# Reading the interface between a minibinder and an I36 peptidase inhibitor

The surface this binder covers has two parts. One is a face of β-strands and adjoining loops, where charged and hydroxyl-bearing side chains lie among nonpolar ones. The other is the largely hydrophobic stretch near the start of the target chain. The target is a protein of peptidase inhibitor family I36, from Actinomycetes, and the binder is a helical miniprotein of 91 residues.

Target sequence: MFTKTTKTMVAAAAMTFGLFGVTATPANAASGGGCYDHPNTDPCISLSGNFLYADFYQNKRPDASMSTAVLAIIKNGLTATSQSYDLTRTGRYGPISNNIATLPPSNGSAYARVRVYTNTGALHYEVRSPTQYW

Starting binder: QPYKKDEKKYSKASKKEKKEMEIEYLEHTIPYLKDFLSEVKESIIKVKAEKPKSKKSEKEKIHEYIELNEPKGALEQLIDYMKKELKKLQA

At the start, the binder's helix 3 runs across the strands and also meets the N-terminal stretch, while helices 1 and 2 lean against that stretch alone. All structures and binding effects described here are computed predictions, and none is an experimental measurement. Each round applies one or more swaps to the working design, the best one so far, and is judged against it.

## The strand face and the loop around target Phe20

Round 1 tries His63→Met + Ile66→Trp, and predicted affinity falls steeply. Both positions are on helix 3, where His63 hydrogen-bonds to target Asp86 and Ile66 nestles against target Thr68, Tyr117 and Gly121. The variant cannot be placed on the target with confidence. Tryptophan may be too bulky for the site, and methionine is a poor partner for aspartate, but the effects cannot be separated. Neither swap is kept.

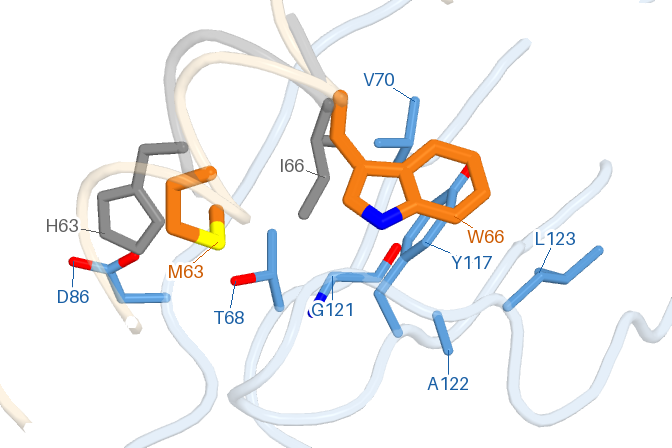
His63→Met + Ile66→Trp, laid onto the earlier pose near target Thr68, Asp86, Tyr117 and Gly121, with old side chains gray, new ones orange and target residues blue. Here and below, any dashes link polar atoms that lie close in one sampled model; a bond that most other predictions lack is treated as absent in the text.

In round 2, Met21→Phe + His63→Lys scores level with the working design. Binder position 21, on helix 2, has no lasting contact with either side chain. Lys63 turns the hydrogen bond to target Asp86 into a salt bridge, while binder Tyr10 loses touch with target Phe20. Pairing charges means stripping water from them, which may be why a new salt bridge need not bring a net benefit. The pair is set aside.

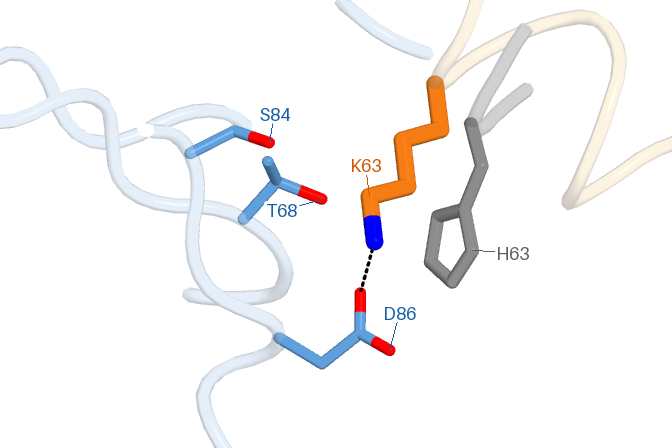
His63→Lys beside target Thr68, Ser84 and Asp86.

Round 3 makes Tyr10→Phe on helix 1, which is predicted to be harmless but no help. Without its hydroxyl, the ring still rests on target Phe20 and also reaches Gly21. Binder Tyr3 and Leu26 pick up target Phe20 and Leu19, respectively, and binder Glu22 hydrogen-bonds to the Phe20 backbone. The added contacts bring no predicted gain, so Tyr10 stays.

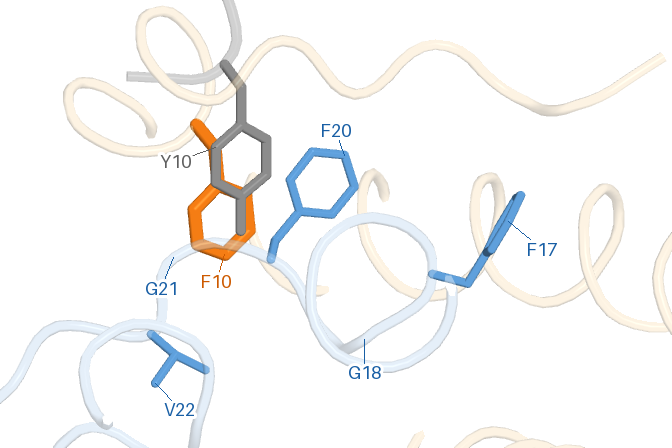
Tyr10→Phe among target Phe17, Gly18, Phe20, Gly21 and Val22.

Round 4 tests Ile66→Lys, and the result is a large predicted loss. Where isoleucine fits against target Thr68, Tyr117 and Gly121, the lysine variant yields no reliable binding arrangement. The likely cause is that a flexible, charged side chain suits this sheltered spot much less than a compact hydrocarbon does. A change at binder position 66 alone can evidently upset the modelled complex, which makes tryptophan a plausible culprit in round 1. Ile66 is retained.

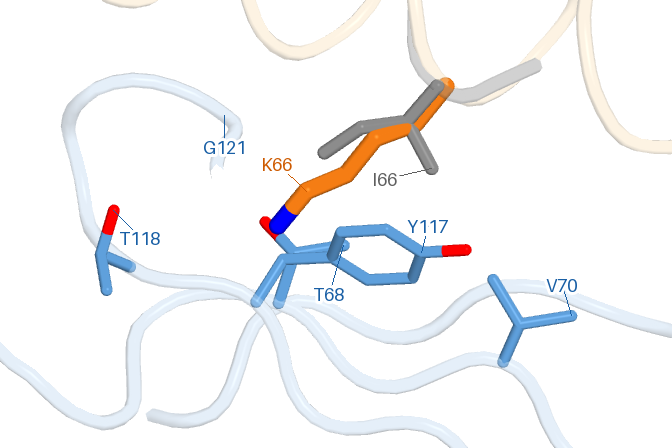
Ile66→Lys, laid onto the earlier pose, with target Thr68, Val70, Tyr117 and Gly121.

With Glu22→Asp in round 5, predicted affinity holds steady. Neither acid engages the target consistently from this helix 2 position, so shortening the side chain probably has little to disturb. Binder Tyr10 again lets go of target Phe20 at no apparent cost. The working design keeps Glu22.

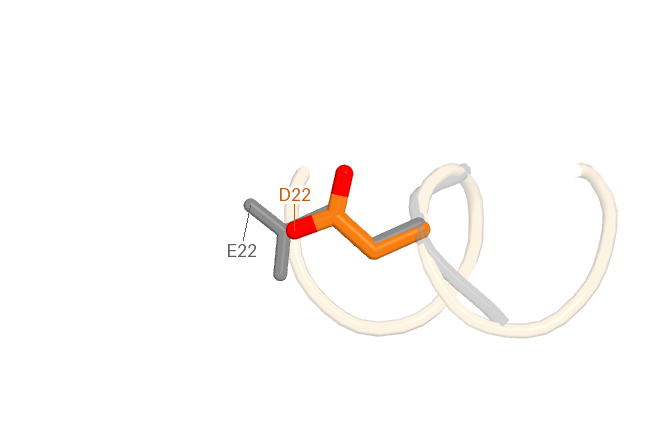
Glu22→Asp, with the old binder laid onto the new pose and no target residue near enough to draw.

Round 6, Met21→Ile, scores about the same as the working design. The binder's methionine has no stable partner, and isoleucine only grazes target Phe20. So marginal a contact seems too small to matter, and the swap is not adopted.

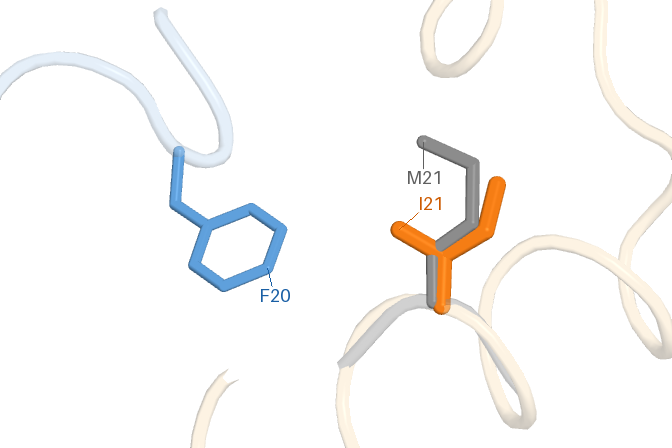
Met21→Ile near target Phe20, with the old binder laid onto the new pose.

## Polar side chains on the strands

Round 7 introduces Gly73→Glu on helix 3, and predicted affinity rises. Glycine offers the target nothing here, whereas glutamate forms salt bridges with target Arg113 and Arg115, which already pair with binder Glu70. Nearby, binder Glu67 settles against target Ser84, and Glu70 gives up its hydrogen bond to target Tyr117. The gain plausibly comes from matching a positive patch with more negative charge, and replacing a flexible glycine may also steady the helix. Glu73 enters the working design.

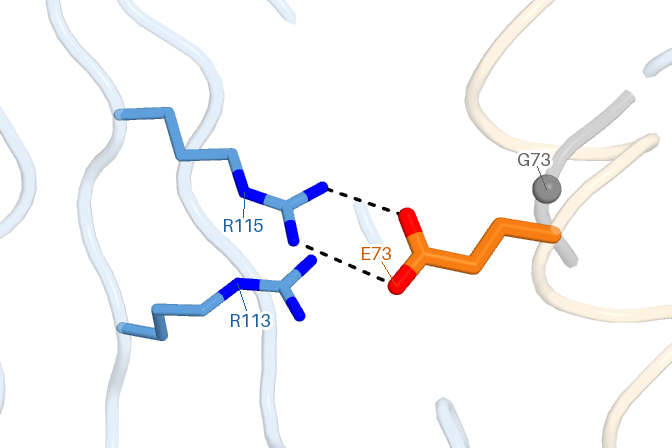
Gly73→Glu facing target Arg113 and Arg115.

Glu67→Leu, in round 8, is expected to hurt. This helix 3 glutamate lies against target Ser84 and hydrogen-bonds to it. Leucine cannot make that bond and touches target Thr3 instead. A nonpolar contact appears to be poor compensation for leaving the serine hydroxyl without its partner, and Glu67 remains.

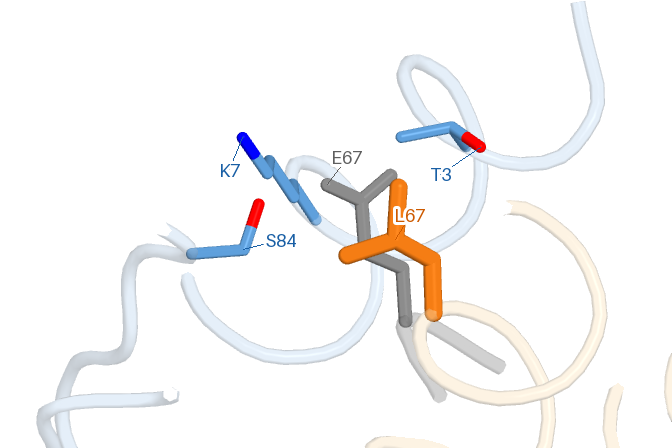
Glu67→Leu with target Thr3, Lys7 and Ser84.

## Around target Phe17, Phe20 and Thr79

In round 9, Glu22→Trp scores below the working design. By now the binder's Glu22 rests on target Phe20, and tryptophan does the same. However, binder Lys5 and Glu7 lose their hold on that ring, and Glu7 also loses a hydrogen bond to the backbone of target Gly21. The large indole may displace its neighbours while adding little of its own. The swap is dropped.

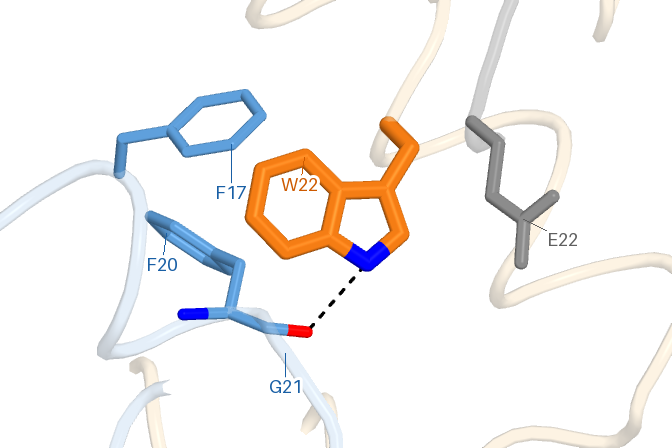
Glu22→Trp beside target Phe17, Phe20 and Gly21.

Round 10 combines Thr29→Leu + Ala74→Gln and is predicted to be very harmful. Beforehand, Thr29 on helix 2 touches target Phe17, and Ala74 on helix 3 sits against target Thr79. Afterwards, the binder's placement is too uncertain for contacts to be read. Both swaps add bulk where the chains already meet, so crowding is a reasonable guess, though either could be responsible. Both are discarded.

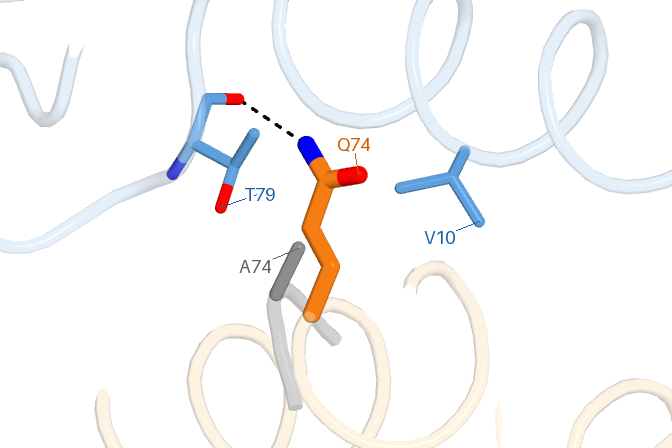
Ala74→Gln with target Val10 and Thr79.

Round 11 brings Met82→Ser, with no real change in predicted affinity. From helix 3, the small polar serine contacts target Phe17 just as methionine does, suggesting that a long hydrophobic side chain is not needed here. The working design continues with Met82.

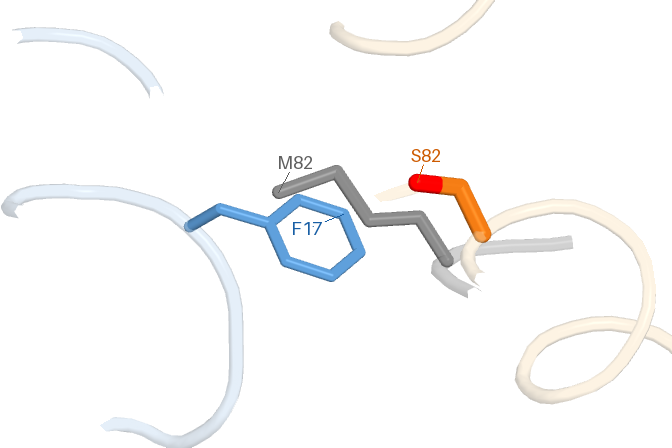
Met82→Ser next to target Phe17.

## Along helix 3 and the target's N-terminal stretch

Glu64→Thr + Glu73→Asp gives a predicted loss in round 12. Binder Glu64 only brushes target Phe2, and threonine makes no persistent contact. Binder Asp73 keeps the salt bridge to target Arg115 but not to Arg113. Farther away, binder Glu7 and Met21 come off target Phe20, and Glu7 loses its bond to the backbone of target Gly21. Aspartate's shorter reach could explain the result, but both new residues also favor helices less than glutamate, and neither is tested alone. Both glutamates stay.

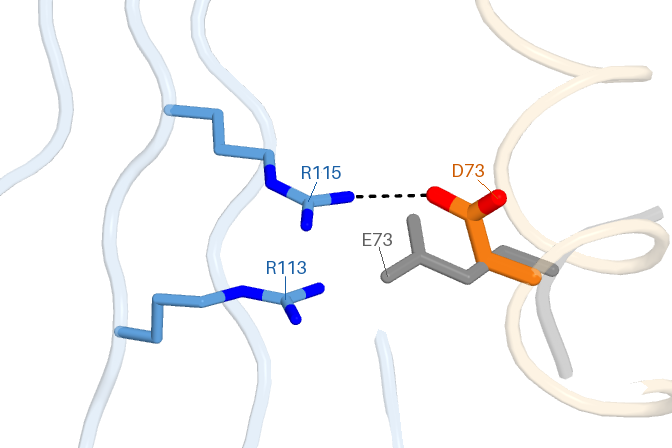
Glu73→Asp opposite target Arg113 and Arg115.

Round 13 tries Pro71→Glu, which scores above the working design. The helix 3 proline touches target Thr6 and Val10, while glutamate lies against target Met9 in a shifted pose. Binder Lys59 gains a salt bridge to target Asp86, binder Tyr25 reaches target Met15, and binder Ile66 meets target Gly121. Meanwhile, binder Lys5 and Glu7 lose their contacts with target Phe20, and Glu7 its bond to target Gly21. Proline lacks the backbone hydrogen that a helix normally uses for bonding, so removing it may let helix 3 seat better. Glu71 is carried forward.

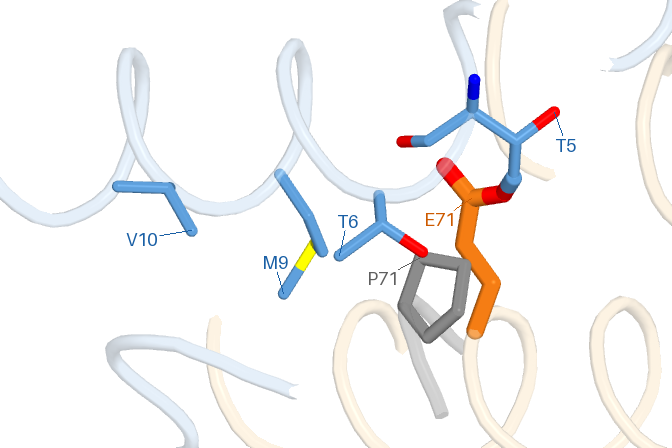
Pro71→Glu among target Thr5, Thr6, Met9 and Val10.

In round 14, Ile62→His + Glu71→Gly is predicted to be neutral. On helix 3, histidine preserves isoleucine's contact with target Thr120, hydrogen-bonds to its backbone and reaches target Gly121. Glycine gives up target Met9. As the pose moves, other contacts are traded, and binder Glu73 regains a bridge to target Arg113 that has lapsed in the working design. The tolerance of glycine hints that round 13 owes more to losing proline than to gaining glutamate, although histidine could be masking a cost. Neither swap is taken up.

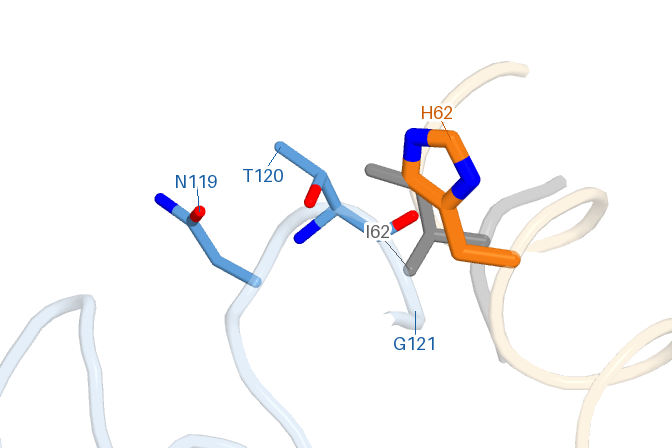
Ile62→His beside target Asn119, Thr120 and Gly121.

Round 15 makes Phe36→Val on helix 2 and leaves predicted affinity about where it is. The phenylalanine has no regular partner at this stage, whereas valine meets target Met9 in an altered pose. Binder Leu78 gains target Phe17, but binder Tyr25, Lys59 and Ala74 lose target Met15, Asp86 and Met9, respectively. These exchanges may simply cancel, and Phe36 stays.

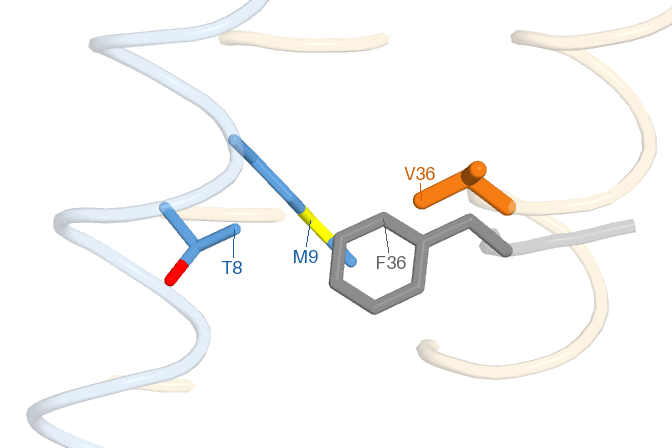
Phe36→Val near target Thr8 and Met9.

## Around target Asp86

Round 16 pairs Lys5→Ile + His63→Lys, for a predicted gain. Lys5, in the binder's opening loop, skims target Gly18 and Leu19, and isoleucine has no sustained contact. Binder His63 hydrogen-bonds to target Thr68 and Asp86, while Lys63 lies along Asp86 and forms a salt bridge with it. The pose shifts, with binder Lys59 releasing Asp86 and binder Tyr25 leaving target Met15. The new bridge is a tempting explanation, but it also appears in round 2 without a gain, so the credit belongs to the pair in this setting. Both swaps join the working design.

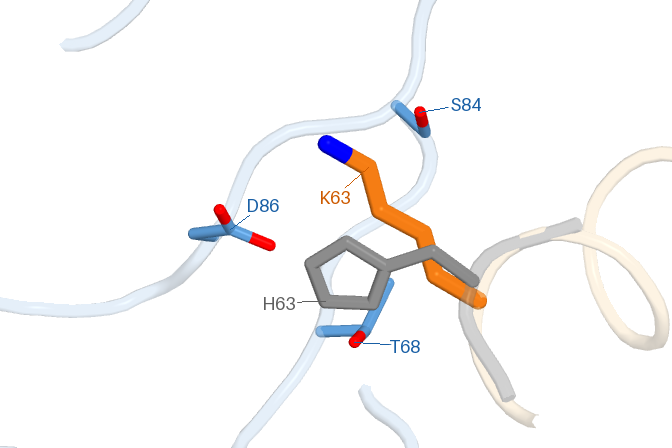
His63→Lys with target Thr68, Ser84 and Asp86.

Lys63→Leu, in round 17, scores on a par with the working design. Leucine gives up the bridge to target Asp86 and makes only glancing contact with target Thr68 and Ser84. The pose adjusts and binder Lys59 takes over Asp86, suggesting that lysines a helical turn apart can cover for each other. Lys63 is retained.

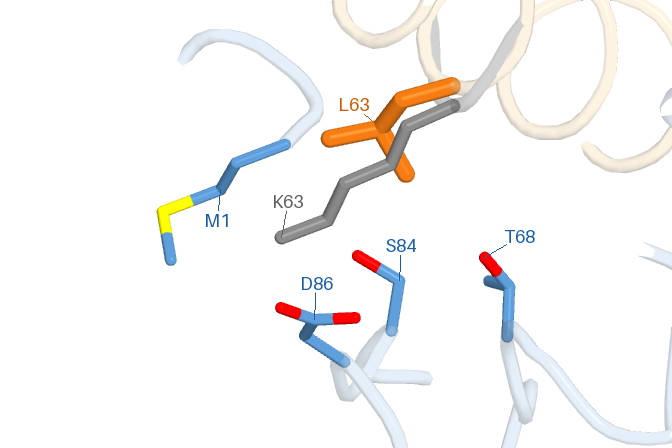
Lys63→Leu near target Met1, Thr68, Ser84 and Asp86.

## The whole interface

The best design overall is the one from round 16. It carries Lys5→Ile + His63→Lys + Pro71→Glu + Gly73→Glu, scores far above the start and has a confidently predicted interface.

Final binder: QPYKIDEKKYSKASKKEKKEMEIEYLEHTIPYLKDFLSEVKESIIKVKAEKPKSKKSEKEKIKEYIELNEEKEALEQLIDYMKKELKKLQA

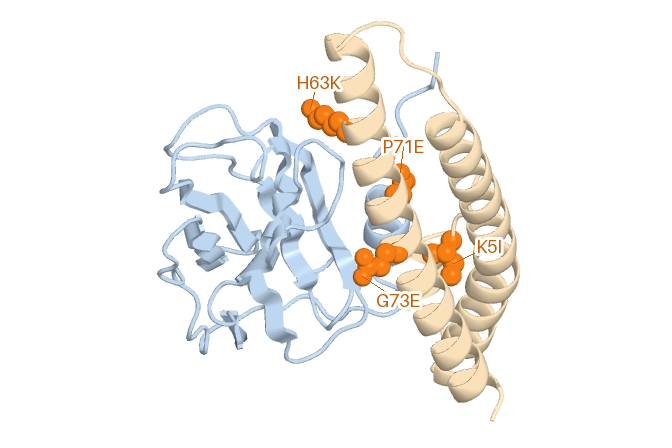
The whole final complex, with the target pale blue, the binder pale orange and side chains that differ from the start as orange spheres.

The predictions favor a binder that lays helix 3 across the target's strands. At binder position 66 they favor a compact hydrophobic side chain, isoleucine, against target Thr68, Tyr117 and Gly121. They also favor glutamate at 67 for target Ser84, and at 73 for the arginine patch, where it finally pairs with target Arg115 alone. Binder Glu70 engages target Val70, Arg113, Arg115 and Tyr117 and looks central, though it is never varied. A binder lysine at 63 or 59 suits target Asp86.

Around this core, binder Ile62, Ala74 and Tyr81 rest on target Thr120, Thr79 and Leu78, while binder Tyr10, Glu22, Tyr25 and Leu26 cover the stretch from target Thr16 to Phe20. Extra contacts in that stretch bring no clear predicted benefit.

The predictions argue against proline at binder position 71, lysine at 66, leucine at 67 and tryptophan at 22. With less certainty, because the evidence comes from paired swaps, they also discourage added bulk at 66, 29 or 74 and a shorter acid at 73.